# Substitutions in a nanobody against an Oleiphilus integrase SAM-like domain protein

The target is an integrase SAM-like N-terminal domain-containing protein from an unclassified Oleiphilus, possibly just one domain of it. The site, where a nanobody (VHH) is modelled, combines helices and loops.

Target sequence: MDAKIVLDEAQPGLADRMTKVCQKNALCERTFHTYEQWIAQYLTFNGLSNPFSLNEKNVKEFLRHVTRRLSPSRARLNQARQALEFFYSQVLKRPLEESAYALPSSK

Starting nanobody: EVQLVESGGGLVQAGGSLRLSCVASGIDISDHPTAWYRQPPGNERDWVATIYGESINYADSVKGRFTVSRDNAKNTLYLQMNSLEPEDTATYYCWDYRSDIWGQGTLVTVSS

Predicted complex (target, then binder):
């Protein structure tokens, strides 16, 4: 499913909002697309629930899932965390506690 | 034209209560996320609370003292502030997700 379609199913108008916020924050196109893909995966992982109904637990569970199931590089895992931090703080304007974004130790 | 207008700010003694209102026009704030933020003098805007449907989330610093509510018939968001402390001194803003618009703010000053 296209990332923009996933975003809009979870919250109407979210894809456009994310584009506008990314432009306002001067994110390059490559960074924006990376963030968009991570947020779409996050929302899909949570059953397309509205992101305002999700919380710190959902972010923790997603990052744990990414670590265990996708075995990403450290850089990729940091990108996922950065995408989620940007999403909640800048796009939704509903910041989460920092503990939500804790990454597992590298092994 | 979309507008958000906060009101109800003023000077109050520590331990007191105050109720802020945010009246929206040009949009319907029902069924969309709306929030309160505050900006203490010389500091960044801090999140206070967000309401979406039945889901209400509060910053830890205000939990148990502040209550958010919404009157859909009046298109108005409220912030009931109890047990006020000098640290609550700030300009309080409402924000609407749908319009991505901020109000002009209302100043709350809590004296010791």
């Amino acid at each position: 499913m296209d990332a923009k379609i996933v975003l809009d199913e979870a919250q109407p108008g979210l894809a456009d909002r994310m584009t506008k916020v990314c432009q306002k924050n001067a994110l390059c196109e490559r960074t924006f697309h990376t963030y968009e893909q991570w947020i779409a995966q996050y929302l899909t992982f949570n059953g397309l629930s509205n992101p305002f109904s999700l919380n710190e637990k959902n972010v923790k569970e997603f990052l744990r899932h990414v670590t265990r199931r996708l075995s990403p590089s450290r850089a990729r895992l940091n990108q996922a965390r950065q995408a989620l931090e940007f999403f909640y703080s800048q796009v939704l304007k509903r910041p989460l506690e920092e503990s939500a974004y804790a990454l597992p130790s590298s092994k | 034209e979309v507008q958000l207008v906060e009101s109800g700010g003023g000077l109050v003694q520590a331990g007191g209560s105050l109720r802020l209102s945010c009246v929206a026009s040009g949009i319907d704030i029902s069924d969309h996320p709306t929030a309160w933020y505050r900006q203490p003098p010389g500091n960044e805007r801090d999140w206070v609370a967000t309401i979406y449907g039945e889901s209400i989330n509060y910053a830890d610093s205000v939990k148990g003292r502040f209550t958010v509510s919404r009157d859909n018939a009046k298109n108005t968001l409220y912030l009931q502030m109890n047990s006020l402390e000098p640290e609550d001194t700030a300009t309080y803003y409402c924000w609407d997700y749908r319009s991505d618009i901020w109000g002009q703010g209302t100043l709350v000053t809590v004296s010791s």

Numbering is sequential along each chain and follows no antibody scheme. The target's helices contribute L14, R17, K20, F52, S53, V91 and L92 to the site, and its loops add Q11, P12, G13, N50, K93, R94, P95 and E97. All structures and binding effects here are computed predictions, with no experimental measurement behind them.

At the start, binder residues from all three complementarity-determining regions (CDRs) gather around target F52: P33 in CDR1, T50 and Y52 in CDR2, and Y97 in CDR3. Framework residues Y37, W47 and W102 cover the target stretch from K93 to P95. Each mutant is made from, and compared with, the incumbent, meaning the best design so far.

## Mutant 1: N57W and R98S

N57W with R98S gives a poorer predicted binder. In CDR2, N57 hydrogen-bonds to target R94 and lies against it, whereas tryptophan rests on target F52 and S53. Serine gives up the glancing contact between CDR3's R98 and target R17, and binder Y52 loses its hydrogen bond to target N50. The new packing may not repay the lost polar contacts, though neither substitution can be blamed alone.

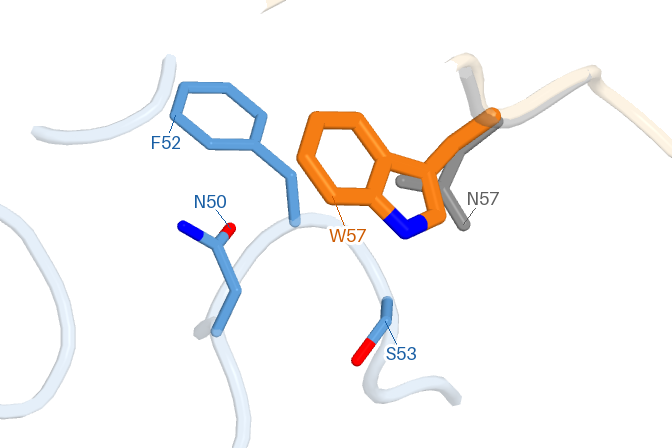
N57W near target N50, F52 and S53, with the old binder laid onto the new pose; close-ups show the old side chain in gray, the new in orange and target residues in blue. Each close-up shows one of several predicted models, with close polar atoms joined by dashes; the discussion ignores those that don't recur across predictions.

## Mutant 2: Y97F and S99P

Together, Y97F and S99P are predicted to be strongly deleterious. Binder Y97 lies against target Q11, R17 and F52, with a backbone hydrogen bond to R17, while S99 has no stable contact. The mutant cannot be placed reliably, so its contacts are unknown. Either the missing hydroxyl or proline's restriction of the CDR3 backbone could be responsible.

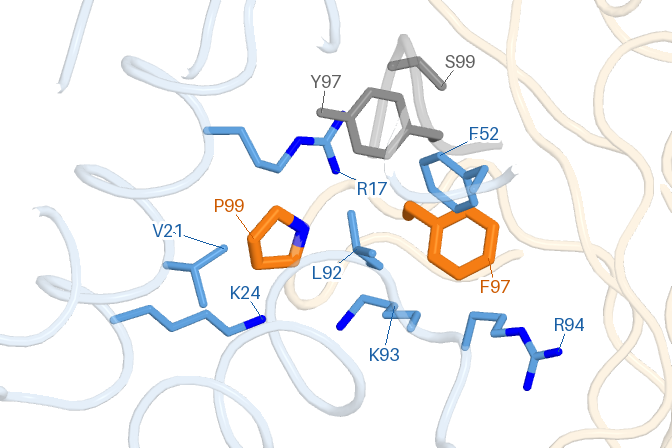
Y97F and S99P laid onto the earlier design's pose, with target residues including R17, F52 and L92.

## Mutant 3: W95Y

W95Y is far inferior by the score. This CDR3 tryptophan sits against target L92 and K93, and with tyrosine no dependable pose emerges. A broad indole suits leucine and the hydrocarbon stem of lysine, and the smaller ring may cover them too poorly in this background.

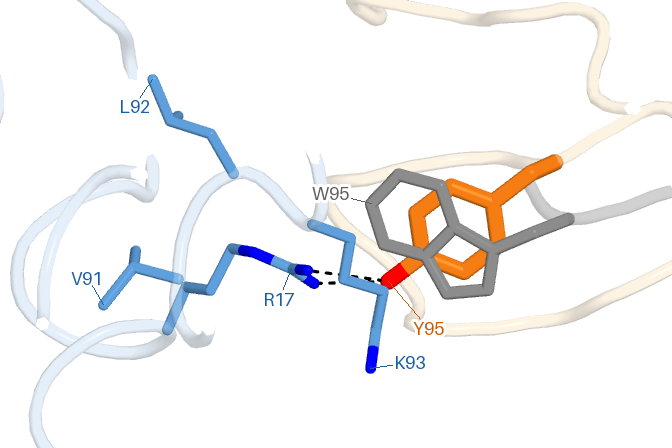
W95Y beside target R17, V91, L92 and K93.

## Mutant 4: S55T and R98Q

With S55T and R98Q, the modelled interface improves. In CDR2, S55 only grazes target F52, and threonine grazes both F52 and S53. Position 98 goes from brushing target R17 to making a backbone hydrogen bond with it. Removing a positive charge near that arginine may let CDR3 settle closer, but the two substitutions are not separated here. Both pass into the new incumbent.

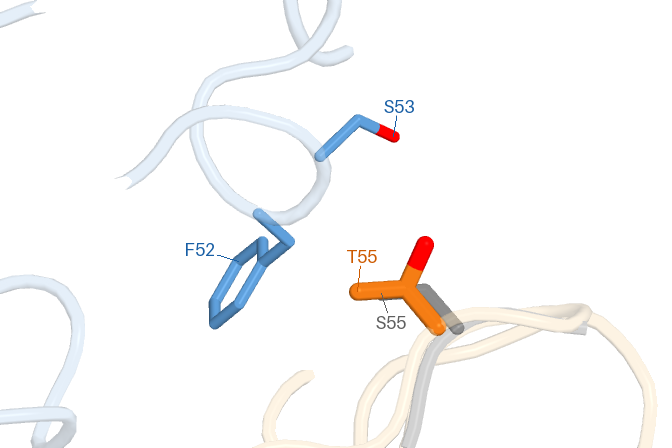
S55T beside target F52 and S53.

## Mutant 5: Y52N and Y97L

Combining Y52N with Y97L makes a much poorer predicted binder. Binder Y52 normally hydrogen-bonds to target N50 and leans on N50 and F52, and Y97 also meets F52. No credible complex is obtained, plausibly because two aromatic rings disappear from around the same target phenylalanine.

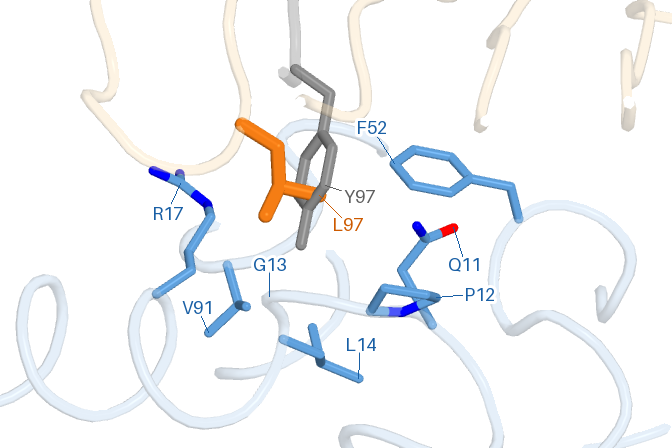
Y97L with target residues including Q11, L14, R17 and F52.

## Mutant 6: N57K and Y97H

The modelled interaction gets much weaker with N57K and Y97H. Lysine puts a positive charge where asparagine bonded to target R94, and histidine offers a smaller, more polar ring to target Q11, R17 and F52. Either could hurt, but the pose is too uncertain to tell.

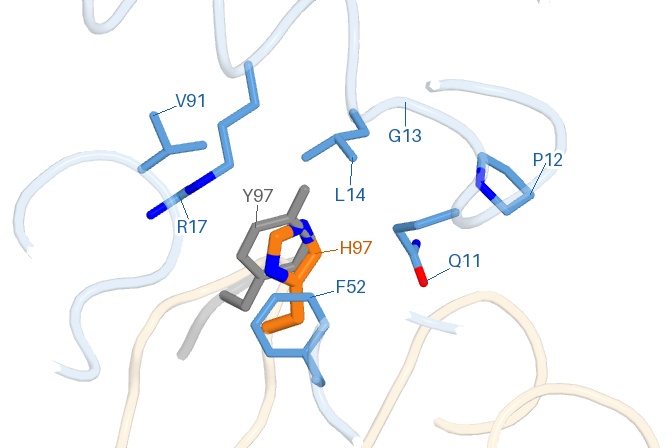
Y97H with target residues including Q11, R17, F52 and V91.

## Mutant 7: P33M

P33M is predicted to be highly deleterious. Proline rests on target F52; methionine reaches target Q11 as well, and the pose shifts. New contacts appear, including a hydrogen bond from binder Y37 to the backbone of target L92. However, binder W47 leaves target P95, T50 leaves target R94, and Y52 loses its bond to target N50. The longer side chain seems to gain its contact by displacing the rest of the interface.

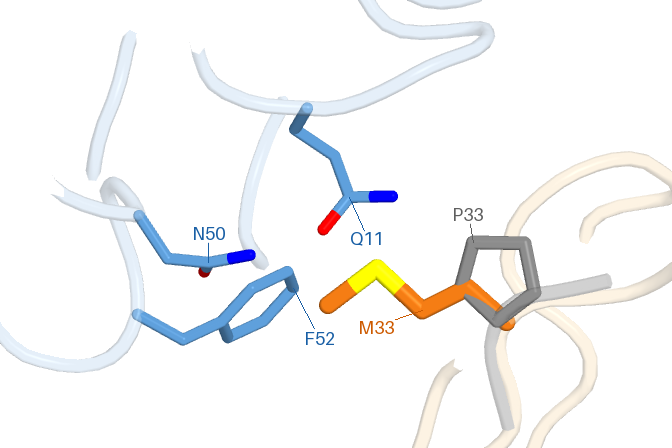
P33M near target Q11, N50 and F52, with the old binder laid onto the new pose.

## Mutant 8: W95Y

W95Y, now made alongside T55 and Q98, is far inferior to the incumbent by the score. This time contacts can be read: tyrosine stays against target K93 and hydrogen-bonds to R17, but leaves L92, which binder Y97 picks up. Binder N57 trades its bond to target R94 for one to the F52 backbone, while W47 and T50 lose their contacts with target P95 and R94 respectively. The gains apparently fail to offset the loosening along that target loop.

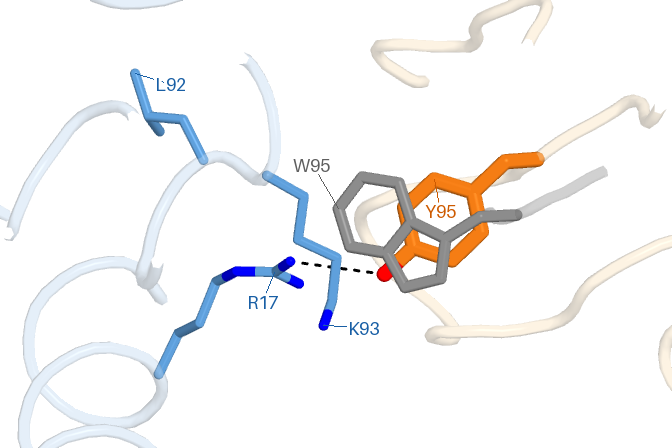
W95Y beside target R17, L92 and K93.

## Mutant 9: Y97Q and D100E

With Y97Q and D100E, the modelled interface deteriorates sharply. Both original CDR3 residues lie against target R17, and the mutant has no trustworthy placement. Glutamate keeps the charge and adds length, whereas glutamine removes a whole ring. The latter is the larger chemical change, although the pair cannot establish the cause.

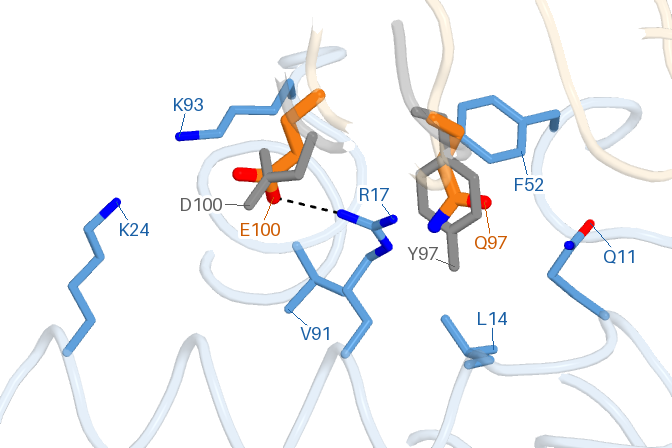
Y97Q and D100E with target residues including Q11, R17, K24 and F52.

## Mutant 10: Y97S

Y97S alone yields a far poorer predicted binder. Serine retains a hydroxyl but is too short to span target Q11, R17 and F52 as tyrosine does, and no reliable pose remains. This isolates position 97 and suggests that its large ring anchors the interface.

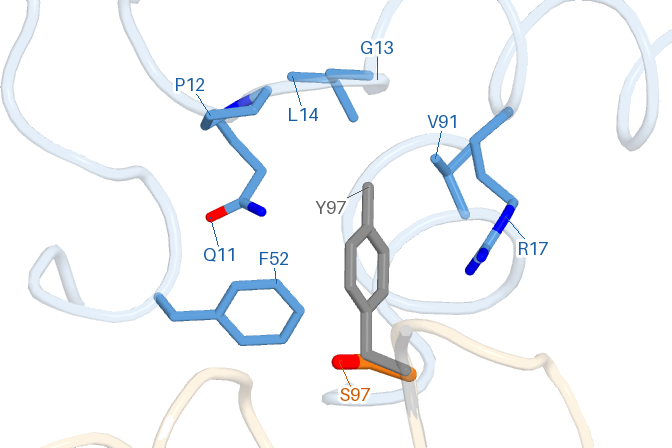
Y97S laid onto the earlier design's pose, with target residues including Q11, R17 and F52.

## Mutant 11: T55N and Y97Q

The pair T55N and Y97Q is predicted to be severely deleterious. Binder T55 has only marginal contact with target F52 and S53, so the missing ring at 97 is the likelier cause, consistent with Y97S. The complex is too poorly defined to check this against contacts.

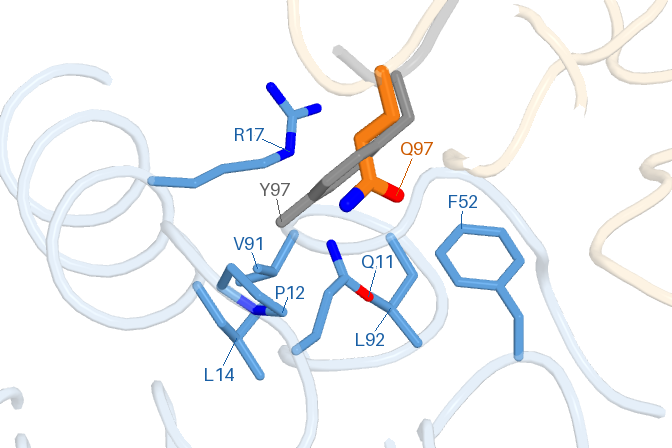
Y97Q with target residues including Q11, R17, F52 and L92.

## Mutant 12: W95Y and Y97W

W95Y combined with Y97W is superior by the score. W97 keeps tyrosine's contacts with target Q11, R17 and F52, including the backbone bond to R17. It also reaches target L14 and L92 and hydrogen-bonds to the V91 backbone. Binder Y95 bonds to target R17 and stays against K93, but leaves L92.

Elsewhere, binder Q98 gains hydrogen bonds to target Q11 and the P12 backbone, and T55 settles against target S53. The costs are binder T50's contact with target R94, W102's with target K93, and a salt bridge from binder K63 to target E97.

W95Y alone is predicted to be strongly deleterious on this same incumbent, so adding Y97W makes the difference, plausibly by filling the hydrophobic patch more completely. Whether Y95 helps beside W97 is unknown, since Y97W is not tested alone. Both substitutions carry forward.

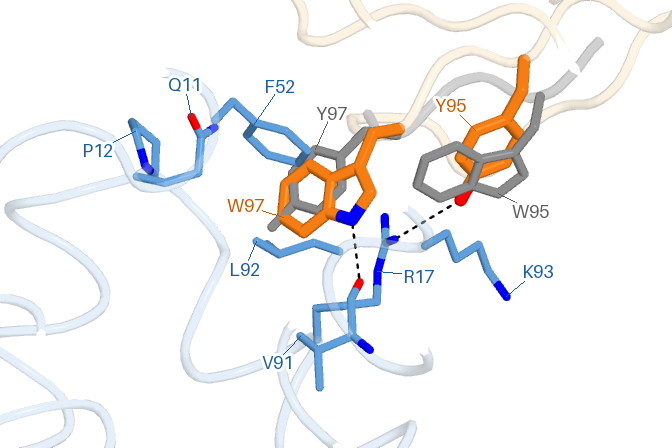
Y97W and W95Y with target residues including R17, F52, V91, L92 and K93.

## Mutant 13: P33I and D100Y

P33I and D100Y make the modelled interaction weaker. Isoleucine still meets target F52 and tyrosine still meets target R17, but binder Q98 loses its bonds to target Q11 and P12, and T55 comes away from target S53. A branched residue at 33 may disturb the fit, or removing a negative charge may suit this basic surface poorly.

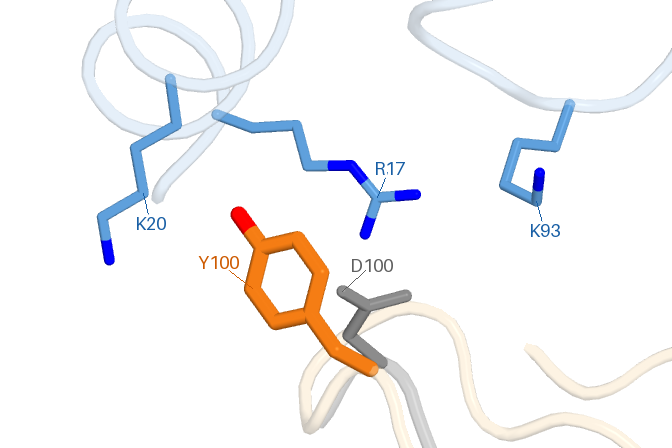
D100Y beside target R17, K20 and K93.

## Mutant 14: Y52W

With Y52W, the modelled interface deteriorates greatly. Tryptophan keeps target F52 but abandons N50, reaching instead to Q11, G13 and L14 and bonding to the P12 backbone. The pose shifts: binder D100 gains a salt bridge to target K24, while P33, W47 and T55 lose their contacts with target F52, P95 and S53 respectively. As with P33M, extra bulk near target F52 appears to unseat the existing arrangement.

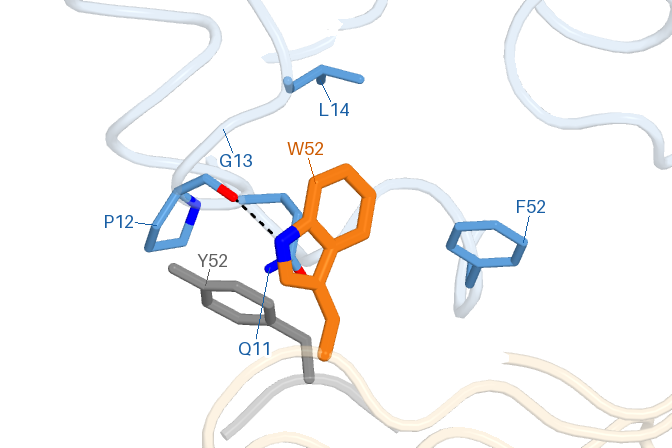
Y52W near target Q11, P12, G13, L14 and F52, with the old binder laid onto the new pose.

## Mutant 15: I56K

I56K is predicted to be beneficial. Neither residue at this CDR2 position has a lasting contact with the target, but the salt bridge between binder K63 and target E97 returns. The effect is presumably indirect, and the contacts do not show how it arises. K56 joins the incumbent.

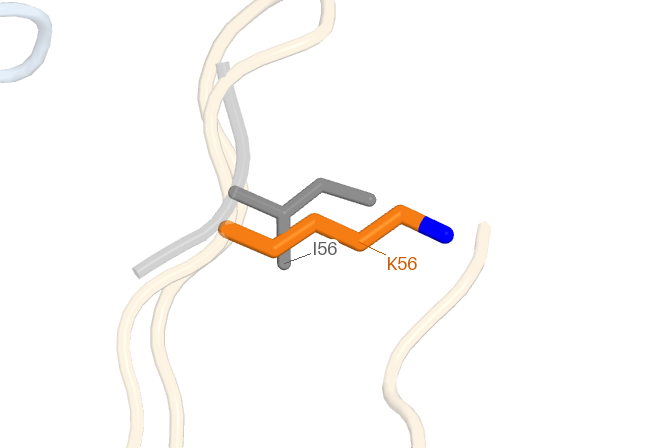
I56K, with no target residue close enough to be drawn.

## Mutant 16: T55S

T55S is predicted to be neutral. Serine remains against target S53 and adds a hydrogen bond to it. Such a bond may gain little when water can satisfy the same groups. The incumbent keeps T55.

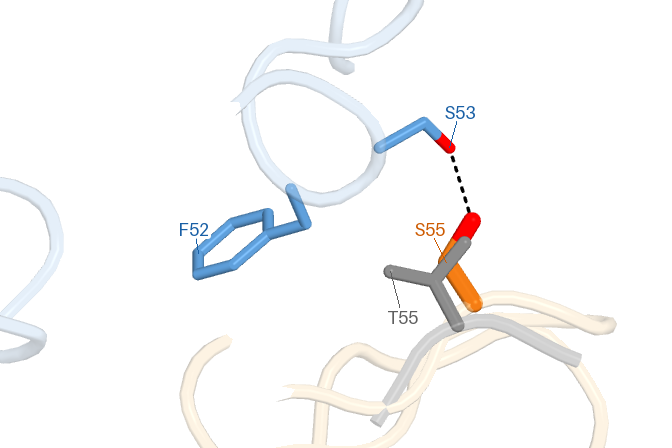
T55S beside target F52 and S53.

## Mutant 17: N57S

N57S is about level with the incumbent by the score. Serine preserves the hydrogen bond to target R94 and gives up the packing, which binder T50 takes over. A small polar partner for that arginine seems sufficient. N57 is retained.

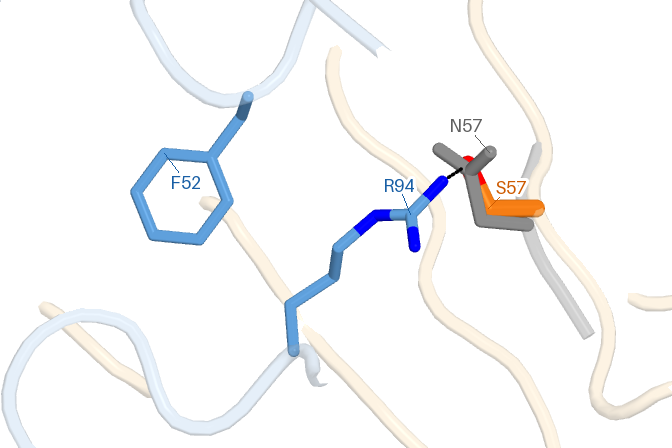
N57S beside target F52 and R94.

## Mutant 18: P33E and W97E

P33E with W97E produces a much poorer predicted binder. Both original residues contact target F52, and W97 also covers target L14 and L92. The mutant finds no convincing pose. Although the site is rich in positive charge, burying carboxylates against its hydrophobic part is probably costly.

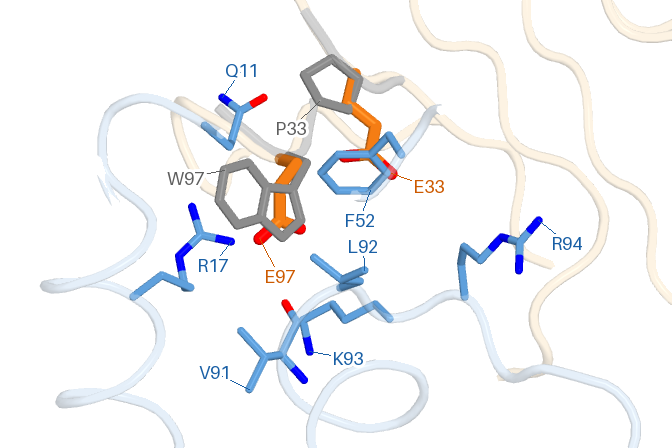
W97E and P33E laid onto the earlier design's pose, with target residues including R17, F52 and L92.

## Mutant 19: T55S and W97F

With T55S and W97F, the modelled interaction becomes far weaker. The pose is unreliable, but T55S alone is neutral on this incumbent, which points to W97F. Phenylalanine has less surface to spread across target L14, F52 and L92, and no ring NH to offer the V91 backbone. Aromatic character alone appears insufficient.

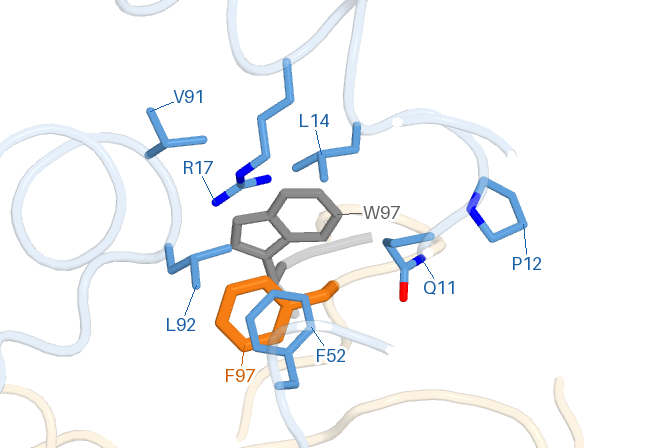
W97F with target residues including L14, R17, F52, V91 and L92.

## The resulting design and what the target favors

The best design is mutant 15, which carries S55T, I56K, W95Y, Y97W and R98Q. It is a far better predicted binder than the starting nanobody, and its interface is modelled with confidence.

Final sequence: EVQLVESGGGLVQAGGSLRLSCVASGIDISDHPTAWYRQPPGNERDWVATIYGETKNYADSVKGRFTVSRDNAKNTLYLQMNSLEPEDTATYYCYDWQSDIWGQGTLVTVSS

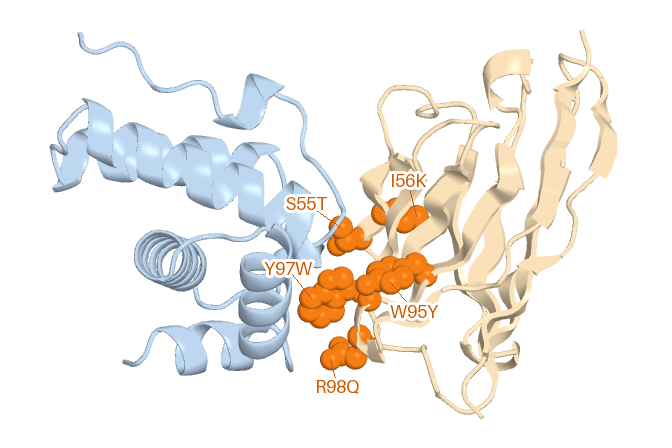
The whole final complex, with the target in pale blue, the binder in pale orange and side chains that differ from the start as orange spheres.

Above all, the predictions favor a large aromatic with a hydrogen-bond donor at binder position 97. Tryptophan does best, spanning target Q11, L14, R17, F52 and L92 and bonding to the V91 backbone. Tyrosine at 95, bonded to target R17, is accepted only alongside that tryptophan. The favored CDR3 also has a neutral polar Q98 facing target Q11 and P12, and an acidic D100 that lies on target R17 and forms a salt bridge with K20, though neither is tested alone.

Around target F52, the predictions favor keeping compact P33 and the Y52 that bonds to target N50. Small polar residues suit 55 (threonine or serine) and 57 (asparagine or serine), and lysine is preferred to isoleucine at 56 without touching the target. The unvaried framework completes the interface, with Y37 on target K93, W47 on target R94 and P95, and K63 paired with target E97, close to the like-charged binder D60.

The predictions disfavor smaller or acidic residues at 97 and added bulk at 33 or 52. Extra contacts at those last two positions count for little when they come with a shifted pose and the loss of established ones.